Mutating a nanobody against a YCII-related domain-containing protein

The target was a YCII-related domain-containing protein from the Terrabacteria group, possibly a single domain of it: MKYLLIMHMNPTVWESLTEEERNAIMSGHGPFMDAIRESGEFIGTTALADPSNSAVVRVRDGAPVVTDGPYLEAKEYLGGYYLVDVESRERALELAAMIPDAKVDGLGIEVRPVMFSAGTEM

The starting nanobody, numbered sequentially rather than by an antibody scheme, was: EVQLVESGGGLVQPGRSLTLSCAASGFTISGFLMGWYRQAPGKQRELVAAILSDFTNYADSVKGRFTISRDNAKNSIYLQMNSLRPEDTALYYCAARAIFYGNVEYWGQGTQVTVSS

Predicted starting complex, target first:
């Protein structure tokens, strides 16, 4: 069963942490990744750049219209995700609890089942 | 205090090899996208090679000649530079980027590599 384990970044919470706390969170992804690769549950991960690097494209009257910035102005934004293959929903939740972000007040991991995926190897 | 310290740069003849090293302190590299970037005079800084876990990525201009590696026990990354060319002349920087936390990056001061005949 495939799940996304989704990291949401909250800039207000992040700014309230010390540099040591931030570094511990960021560094803790290494051991987590190693653990799920060892267990064979890791499929992949995608980390996104800051939303200030985003643009939104719309088509109006047959022409593209590009606006810089993120799609939504929200207090939280998508930082990235892990794609995992697990035996159960309960196991997906257990993996999410191991991610450093899950242990931080005001942050959390969204666990979303994958309905369909297809692609080419990059 | 976070620091990245590059070493191993120098003057070398075309076709020769160099190994660059980057020692990190103040954080553990295992969770970071670690990389080598270079900047030649008058040019933009460009990615040379990056490593996260055991996944690597290289600029097309260095594929087959350069190899990035990581030693978690020494909290360090390396760049093995073989078959050096004059166009590889640049200031080489070590960088660490946090995955998922888009604005967090750390940079070293750089080490000069000069390839001339």
């Amino acid at each position: 069963m495939k799940y996304l384990l989704i990291m949401h970044m909250n800039p207000t919470v992040w700014e309230s942490l010390t540099e040591e706390e931030r570094n511990a969170i960021m560094s803790g992804h290494g051991p987590f990744m190693d653990a799920i690769r060892e267990s064979g549950e890791f499929i992949g991960t995608t980390a996104l750049a800051d939303p200030s690097n985003s643009a939104v494209v719309r088509v109006r009257d047959g022409a593209p219209v590009v606006t810089d910035g993120p799609y939504l102005e929200a207090k939280e934004y998508l930082g990235g995700y892990y794609l995992v293959d697990v035996e159960s929903r309960e196991r997906a939740l257990e993996l999410a609890a191991m991610i450093p972000d899950a242990k931080v007040d005001g942050l959390g991991i969204e666990v979303r089942p994958v309905m369909f995926s297809a692609g080419t190897e990059m | 205090e976070v620091q990245l310290v590059e070493s191993g740069g120098g003057l070398v003849q075309p076709g020769r090899s160099l190994t660059l090293s980057c020692a990190a302190s103040g954080f553990t590299i295992s969770g970071f996208l670690m990389g080598w970037y270079r900047q030649a005079p008058g040019k933009q800084r460009e990615l040379v090679a990056a490593i996260l876990s055991d996944f690597t990525n290289y600029a097309d201009s260095v594929k087959g000649r350069f190899t990035i590696s990581r030693d978690n026990a020494k909290n360090s990354i390396y760049l093995q530079m073989n078959s050096l060319r004059p166009e590889d002349t640049a200031l080489y920087y070590c960088a660490a980027r946090a995955i998922f936390y888009g604005n967090v990056e750390y940079w070293g001061q750089g080490t000069q590599v000069t390839v001339s005949s």

Every structure and outcome described here came from a computed view of the interface, and none was measured at the bench.

1. The first mutation, I99E in CDR3, was predicted to impair binding severely. The isoleucine had rested against target A47, whereas the mutant could not be placed reliably. A charge was probably costly in this nonpolar spot, and the starting design remained the parent sequence.

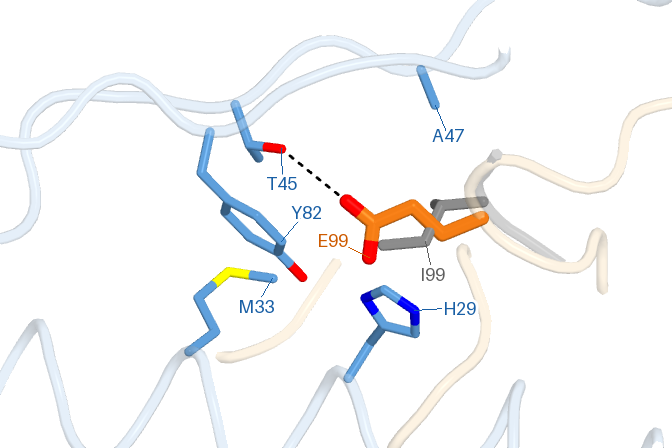
I99E, with the old side chain gray, the new one orange and target H29, M33, T45, A47 and Y82 blue. Dashes in these pictures mark polar contacts in a single prediction; the text follows the consensus of the predictions, so the two can differ.

2. G102P+N103E, also in CDR3, left predicted affinity about the same. Both original residues had only grazed the target. Proline now lay against target A49 and D50, while glutamate stayed peripheral. Lost CDR1 contacts with target N23 and S27 may have offset the gain, and the pair was dropped.

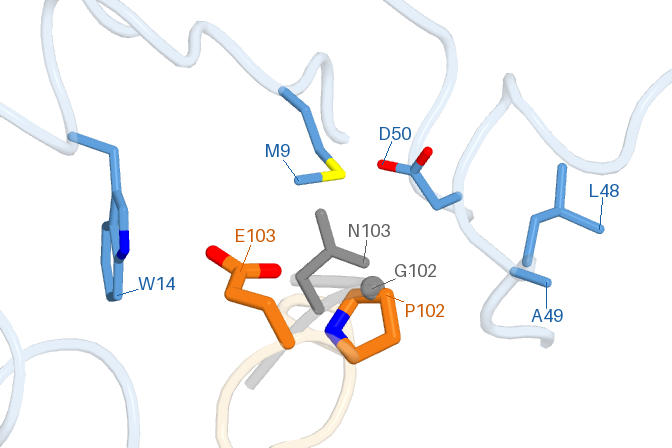
G102P+N103E beside target M9, W14, A49 and D50.

3. With S53G in CDR2, predicted affinity was lower, so serine stayed. It had brushed target D34 and R37, while glycine brushed only D34. Elsewhere, the nanobody lost contacts with target N23 and S27, perhaps because a more flexible loop seated it less well.

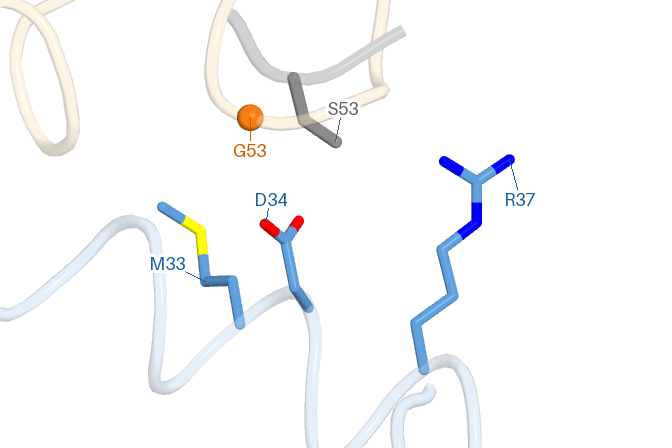
S53G near target M33, D34 and R37.

4. N103R was predicted to improve binding and entered the parent sequence. Trading a faint contact with target D50 for one with E15 explained little. The benefit may have arisen elsewhere: despite some losses, nanobody G31 and S53 gained hydrogen bonds to target G30 and R37, respectively.

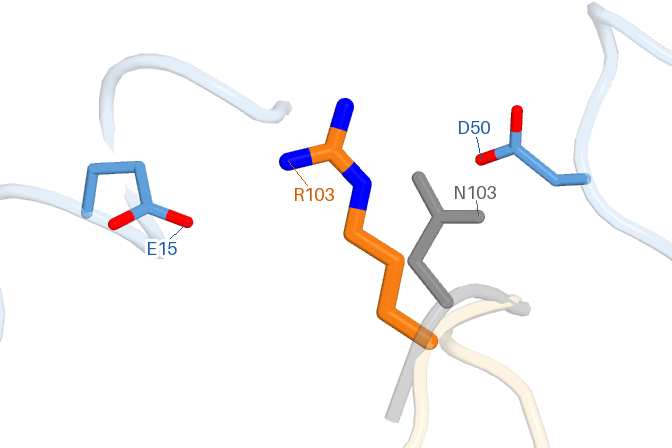
N103R with target E15 and D50.

5. E105P in CDR3 was predicted to be damaging and was discarded. Glutamate had formed a salt bridge with target R22 and leaned on M26 in the same helix. Proline held no lasting contact, and the nanobody shifted, plausibly through both the lost charge pair and a constrained backbone.

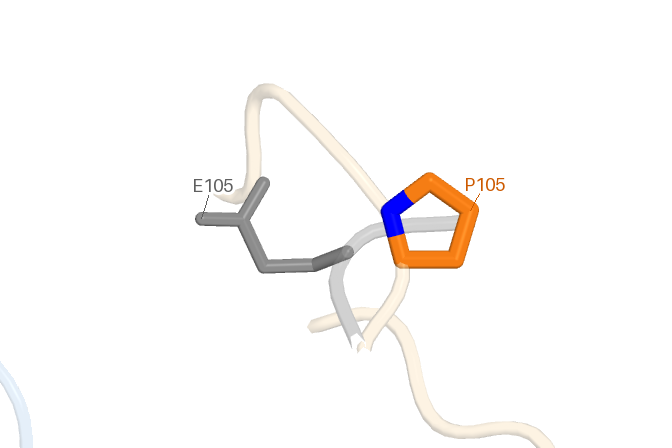
E105P, with the previous nanobody superimposed on the new pose.

6. F100S+R103E was predicted to be advantageous and became the parent sequence. Phenylalanine had sat among target M7, H29, A47, G79, G80 and Y82; serine kept M7 and hydrogen-bonded to target D101. The glutamate lay against target D50 despite their like charges, and nanobody R97 gained a hydrogen bond to the target's L48 backbone. New polar contacts may have repaid the lost packing, but neither mutation could be credited alone.

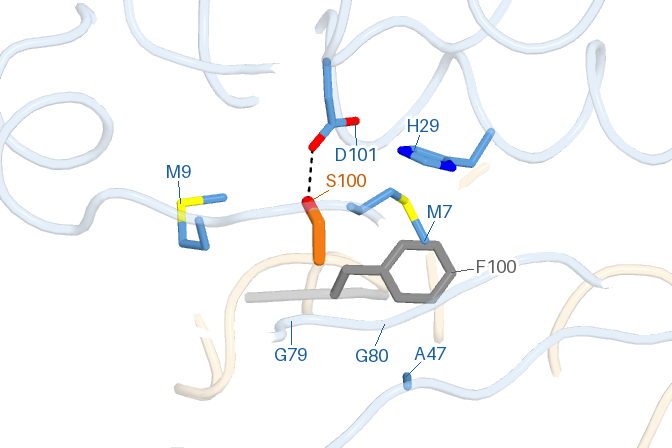
F100S among target M7, H29, A47, G80 and D101.

7. D54E in CDR2 was predicted to be tolerated, with no gain to carry forward. The longer side chain added packing against target R37 and preserved the salt bridge to it, suggesting that either acid could supply the charge.

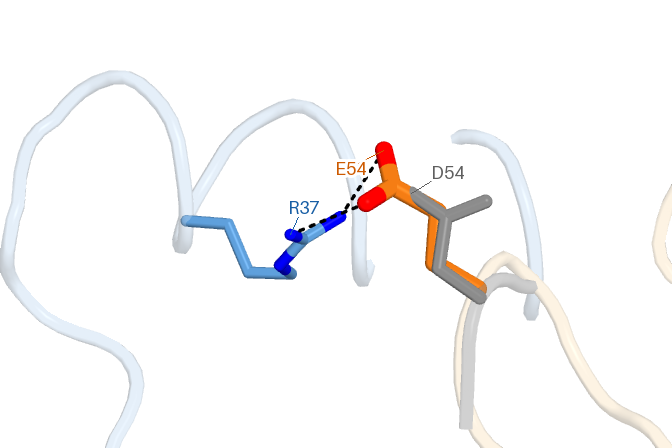
D54E next to target R37.

8. Predicted affinity was far lower with D54S+S100G, and the pair was rejected. It removed the acid that paired with target R37 and the hydroxyl that bonded to target D101. No dependable pose emerged, and either loss, or glycine's flexibility, could have been responsible.

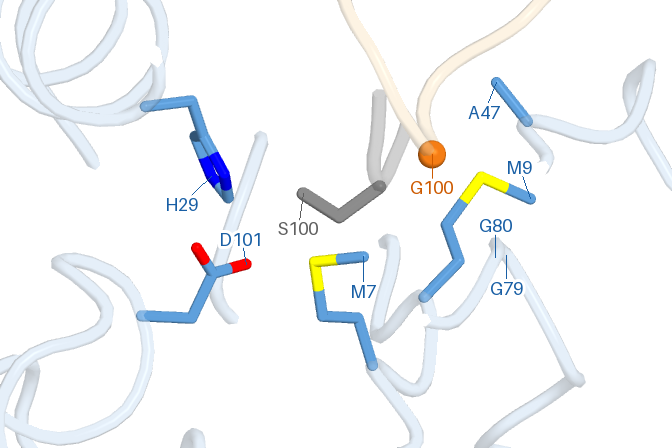
S100G among target M7, M9, H29 and D101.

9. L52I+E103R was predicted to improve binding, and both mutations joined the parent sequence. In CDR2, leucine had touched target M33, while isoleucine, branching closer to the backbone, also reached H29 and G30 on that helix. The restored arginine exchanged a like-charge encounter with target D50 for a salt bridge to E15. Either closer packing or better charge pairing could have helped.

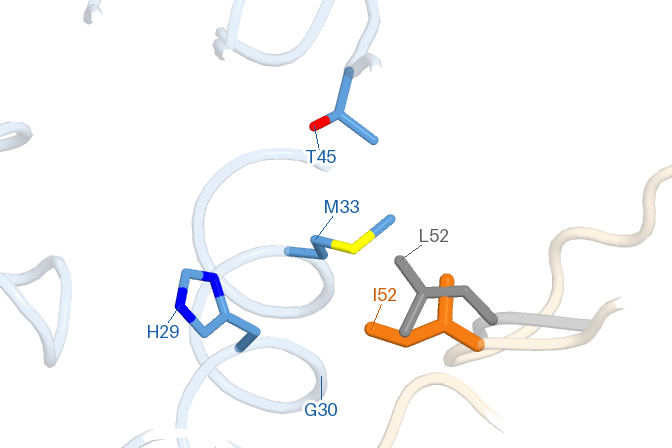
L52I beside target H29, G30, M33 and T45.

10. S100L was predicted to be severely damaging, so serine was retained. Leucine touched more of the target, including H29, G80, Y81 and Y82, but gave up the hydrogen bond to target D101. Nanobody R97 and Y101 also lost their bonds to target L48 and E15. Since phenylalanine had fitted here earlier, disturbed loop geometry seemed likelier than bulk alone.

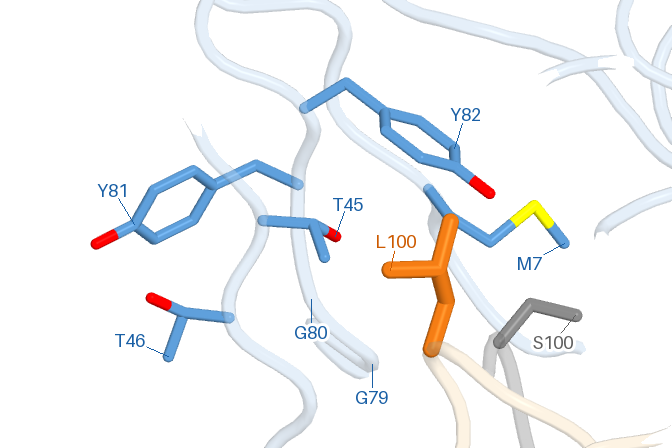
S100L among target M7, G80, Y81 and Y82.

11. In CDR1, G31N+F32T made little difference to predicted affinity and was set aside. Asparagine preserved the backbone hydrogen bond to target G30 and added contacts with S27 and P31. This possibly compensated for the smaller threonine, which kept target M26 but let go of N23 and S27.

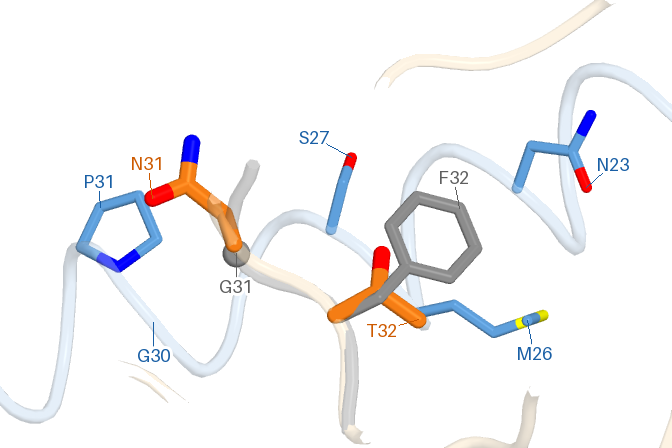
G31N+F32T along target N23, M26, S27, G30 and P31.

12. F32Y+I99Y was predicted to be tolerated, leaving the parent sequence unchanged. Nanobody Y32 hydrogen-bonded to target N23. Nanobody Y99 kept isoleucine's contacts with target M7, H29 and A47, spread to M33, T46 and Y82, and bonded to T45. There was apparently room for a ring, although the extra contacts brought no net gain.

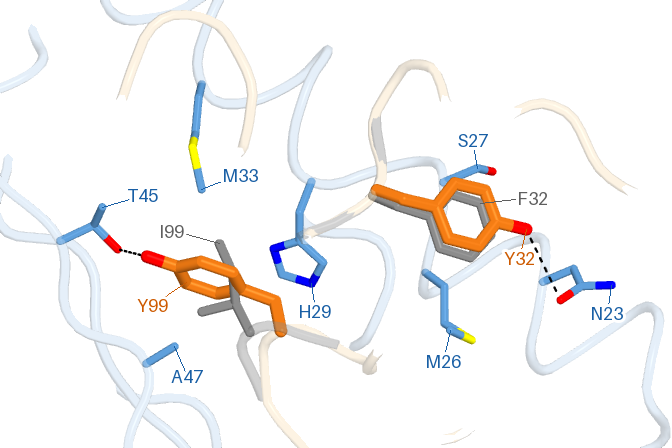
F32Y+I99Y with target N23, M26, H29, T45 and A47.

13. Y101F in CDR3 was neutral for predicted binding and was not kept. The ring still lay against target M9, P11 and W14, but lost the Y77 contact and the hydrogen bond to E15. The hydroxyl therefore appeared dispensable.

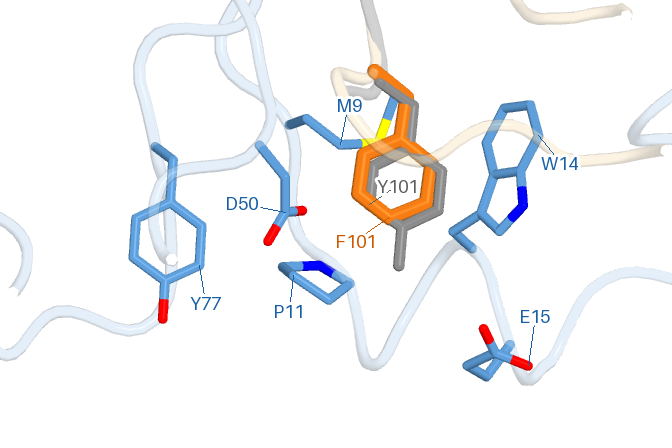
Y101F near target M9, P11, W14, E15 and Y77.

14. After R103K+E105R, predicted affinity was much as before, and the parent sequence stood. Lysine contacted target D50 instead of bridging to E15. The new arginine at 105 faced the like charge of target R22, but kept M26 and formed a salt bridge with E19, which may have cushioned the reversal.

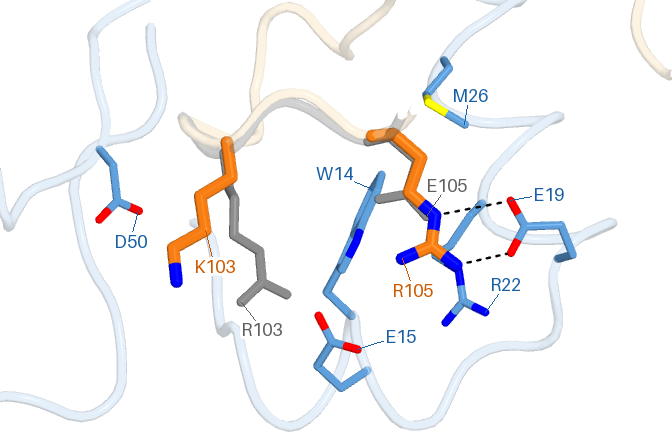
R103K+E105R with target E15, E19, R22, M26 and D50.

15. F55W+R103G was predicted to be tolerated but was not adopted. In CDR2, tryptophan covered target M33, R37 and F42 just as phenylalanine had. Glycine forfeited the salt bridge to target E15, perhaps balanced by a backbone hydrogen bond between nanobody G102 and target D50.

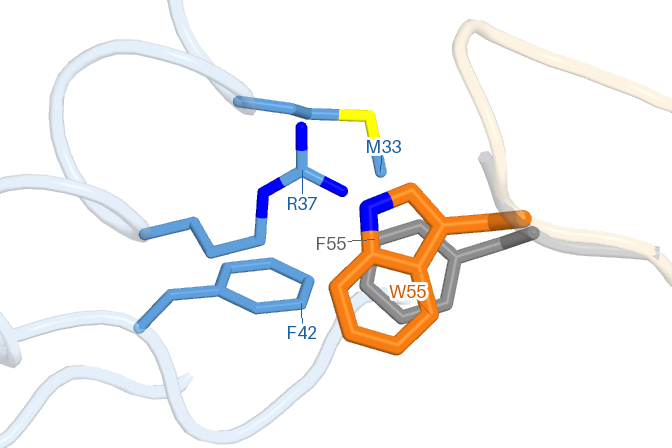
F55W beside target M33, R37 and F42.

16. Y101R+G102K was predicted to impair binding sharply and was abandoned. Tyrosine had nestled against target M9, P11 and W14, and glycine's backbone had bonded to target Y77. The mutant had no trustworthy pose. Long cationic side chains probably suited this largely nonpolar patch poorly, though the round did not separate their effects.

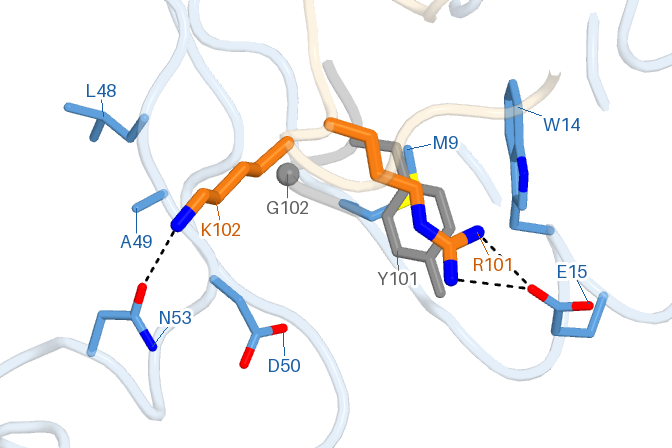
Y101R+G102K near target M9, W14, E15 and D50.

17. F32Y+F55Y left predicted affinity essentially level and was not retained. Both rings kept their partners, target N23, M26 and S27 for the first and M33, R37 and F42 for the second. Nanobody Y32 added a hydrogen bond to target N23, while nanobody R103 lost its salt bridge. Both sites seemed to accept a hydroxyl without needing one.

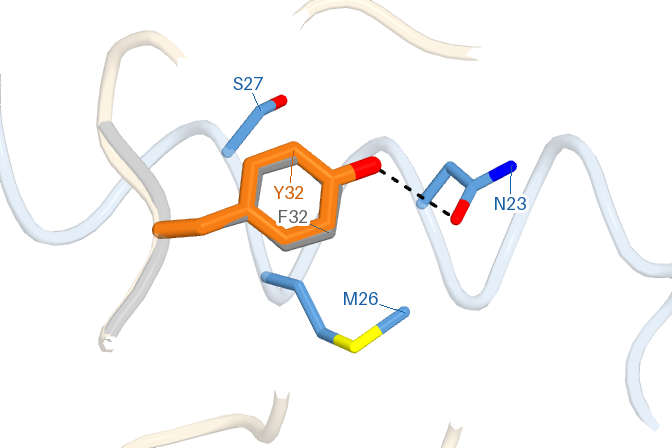
F32Y alongside target N23, M26 and S27.

18. R97W+R103Y was predicted neither to improve nor to impair binding, so the parent sequence held. Tryptophan lost the hydrogen bond to the target's L48 backbone and only skimmed M26. Tyrosine swapped the salt bridge with target E15 for packing and a hydrogen bond at D50. New backbone bonds from CDR3 to target Y77 and D50 may have made up the difference.

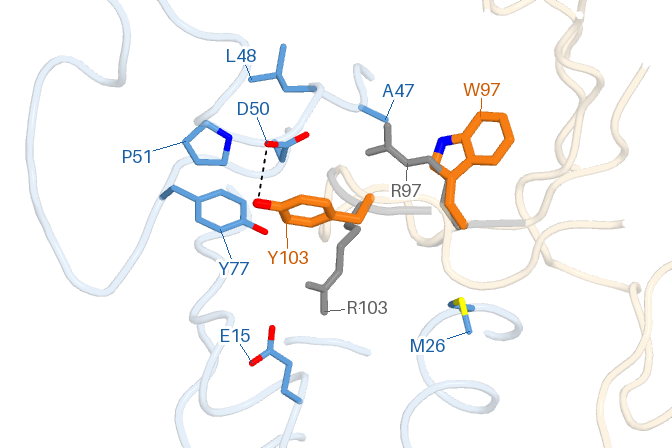
R97W+R103Y with target E15, M26, L48, D50 and Y77.

The best design came from round 9 and carried L52I+F100S+N103R relative to the start. Its interface was confidently modelled, and its predicted affinity was far higher than the starting nanobody's. Its sequence was: EVQLVESGGGLVQPGRSLTLSCAASGFTISGFLMGWYRQAPGKQRELVAAIISDFTNYADSVKGRFTISRDNAKNSIYLQMNSLRPEDTALYYCAARAISYGRVEYWGQGTQVTVSS

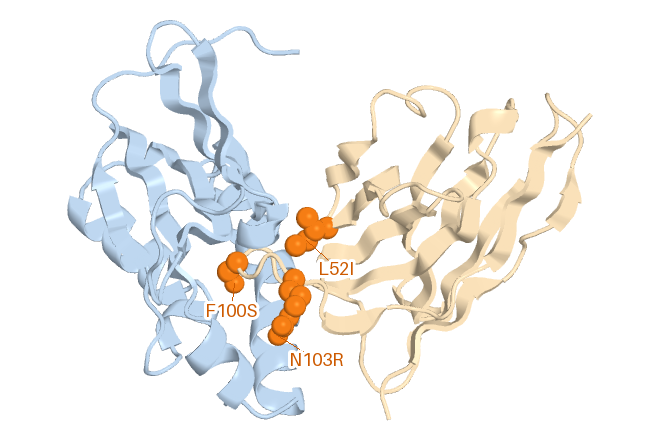
The final complex, with the target pale blue, the nanobody pale orange and side chains differing from the start as orange spheres.

Along the target helix bearing H29, M33 and R37, the predictions favored a CDR2 with isoleucine at 52, serine at 53, an acid at 54 and an aromatic ring at 55. In CDR3, they favored an uncharged, largely hydrophobic residue at 99 against target A47, serine at 100 to reach target D101, and a ring at 101 against target M9, P11 and W14. The gains with nanobody I52 and S100 each came alongside a second mutation.

At nanobody position 105, the predictions favored a long side chain that touched target M26 and found an opposite charge nearby. Arginine outdid asparagine at 103, although that position, like 31, 32 and 97, accepted other residues in paired mutations. The mutations to avoid were I99E, S53G, E105P and S100L, along with the pairs D54S+S100G and Y101R+G102K. Simply adding contacts did not reliably raise predicted affinity.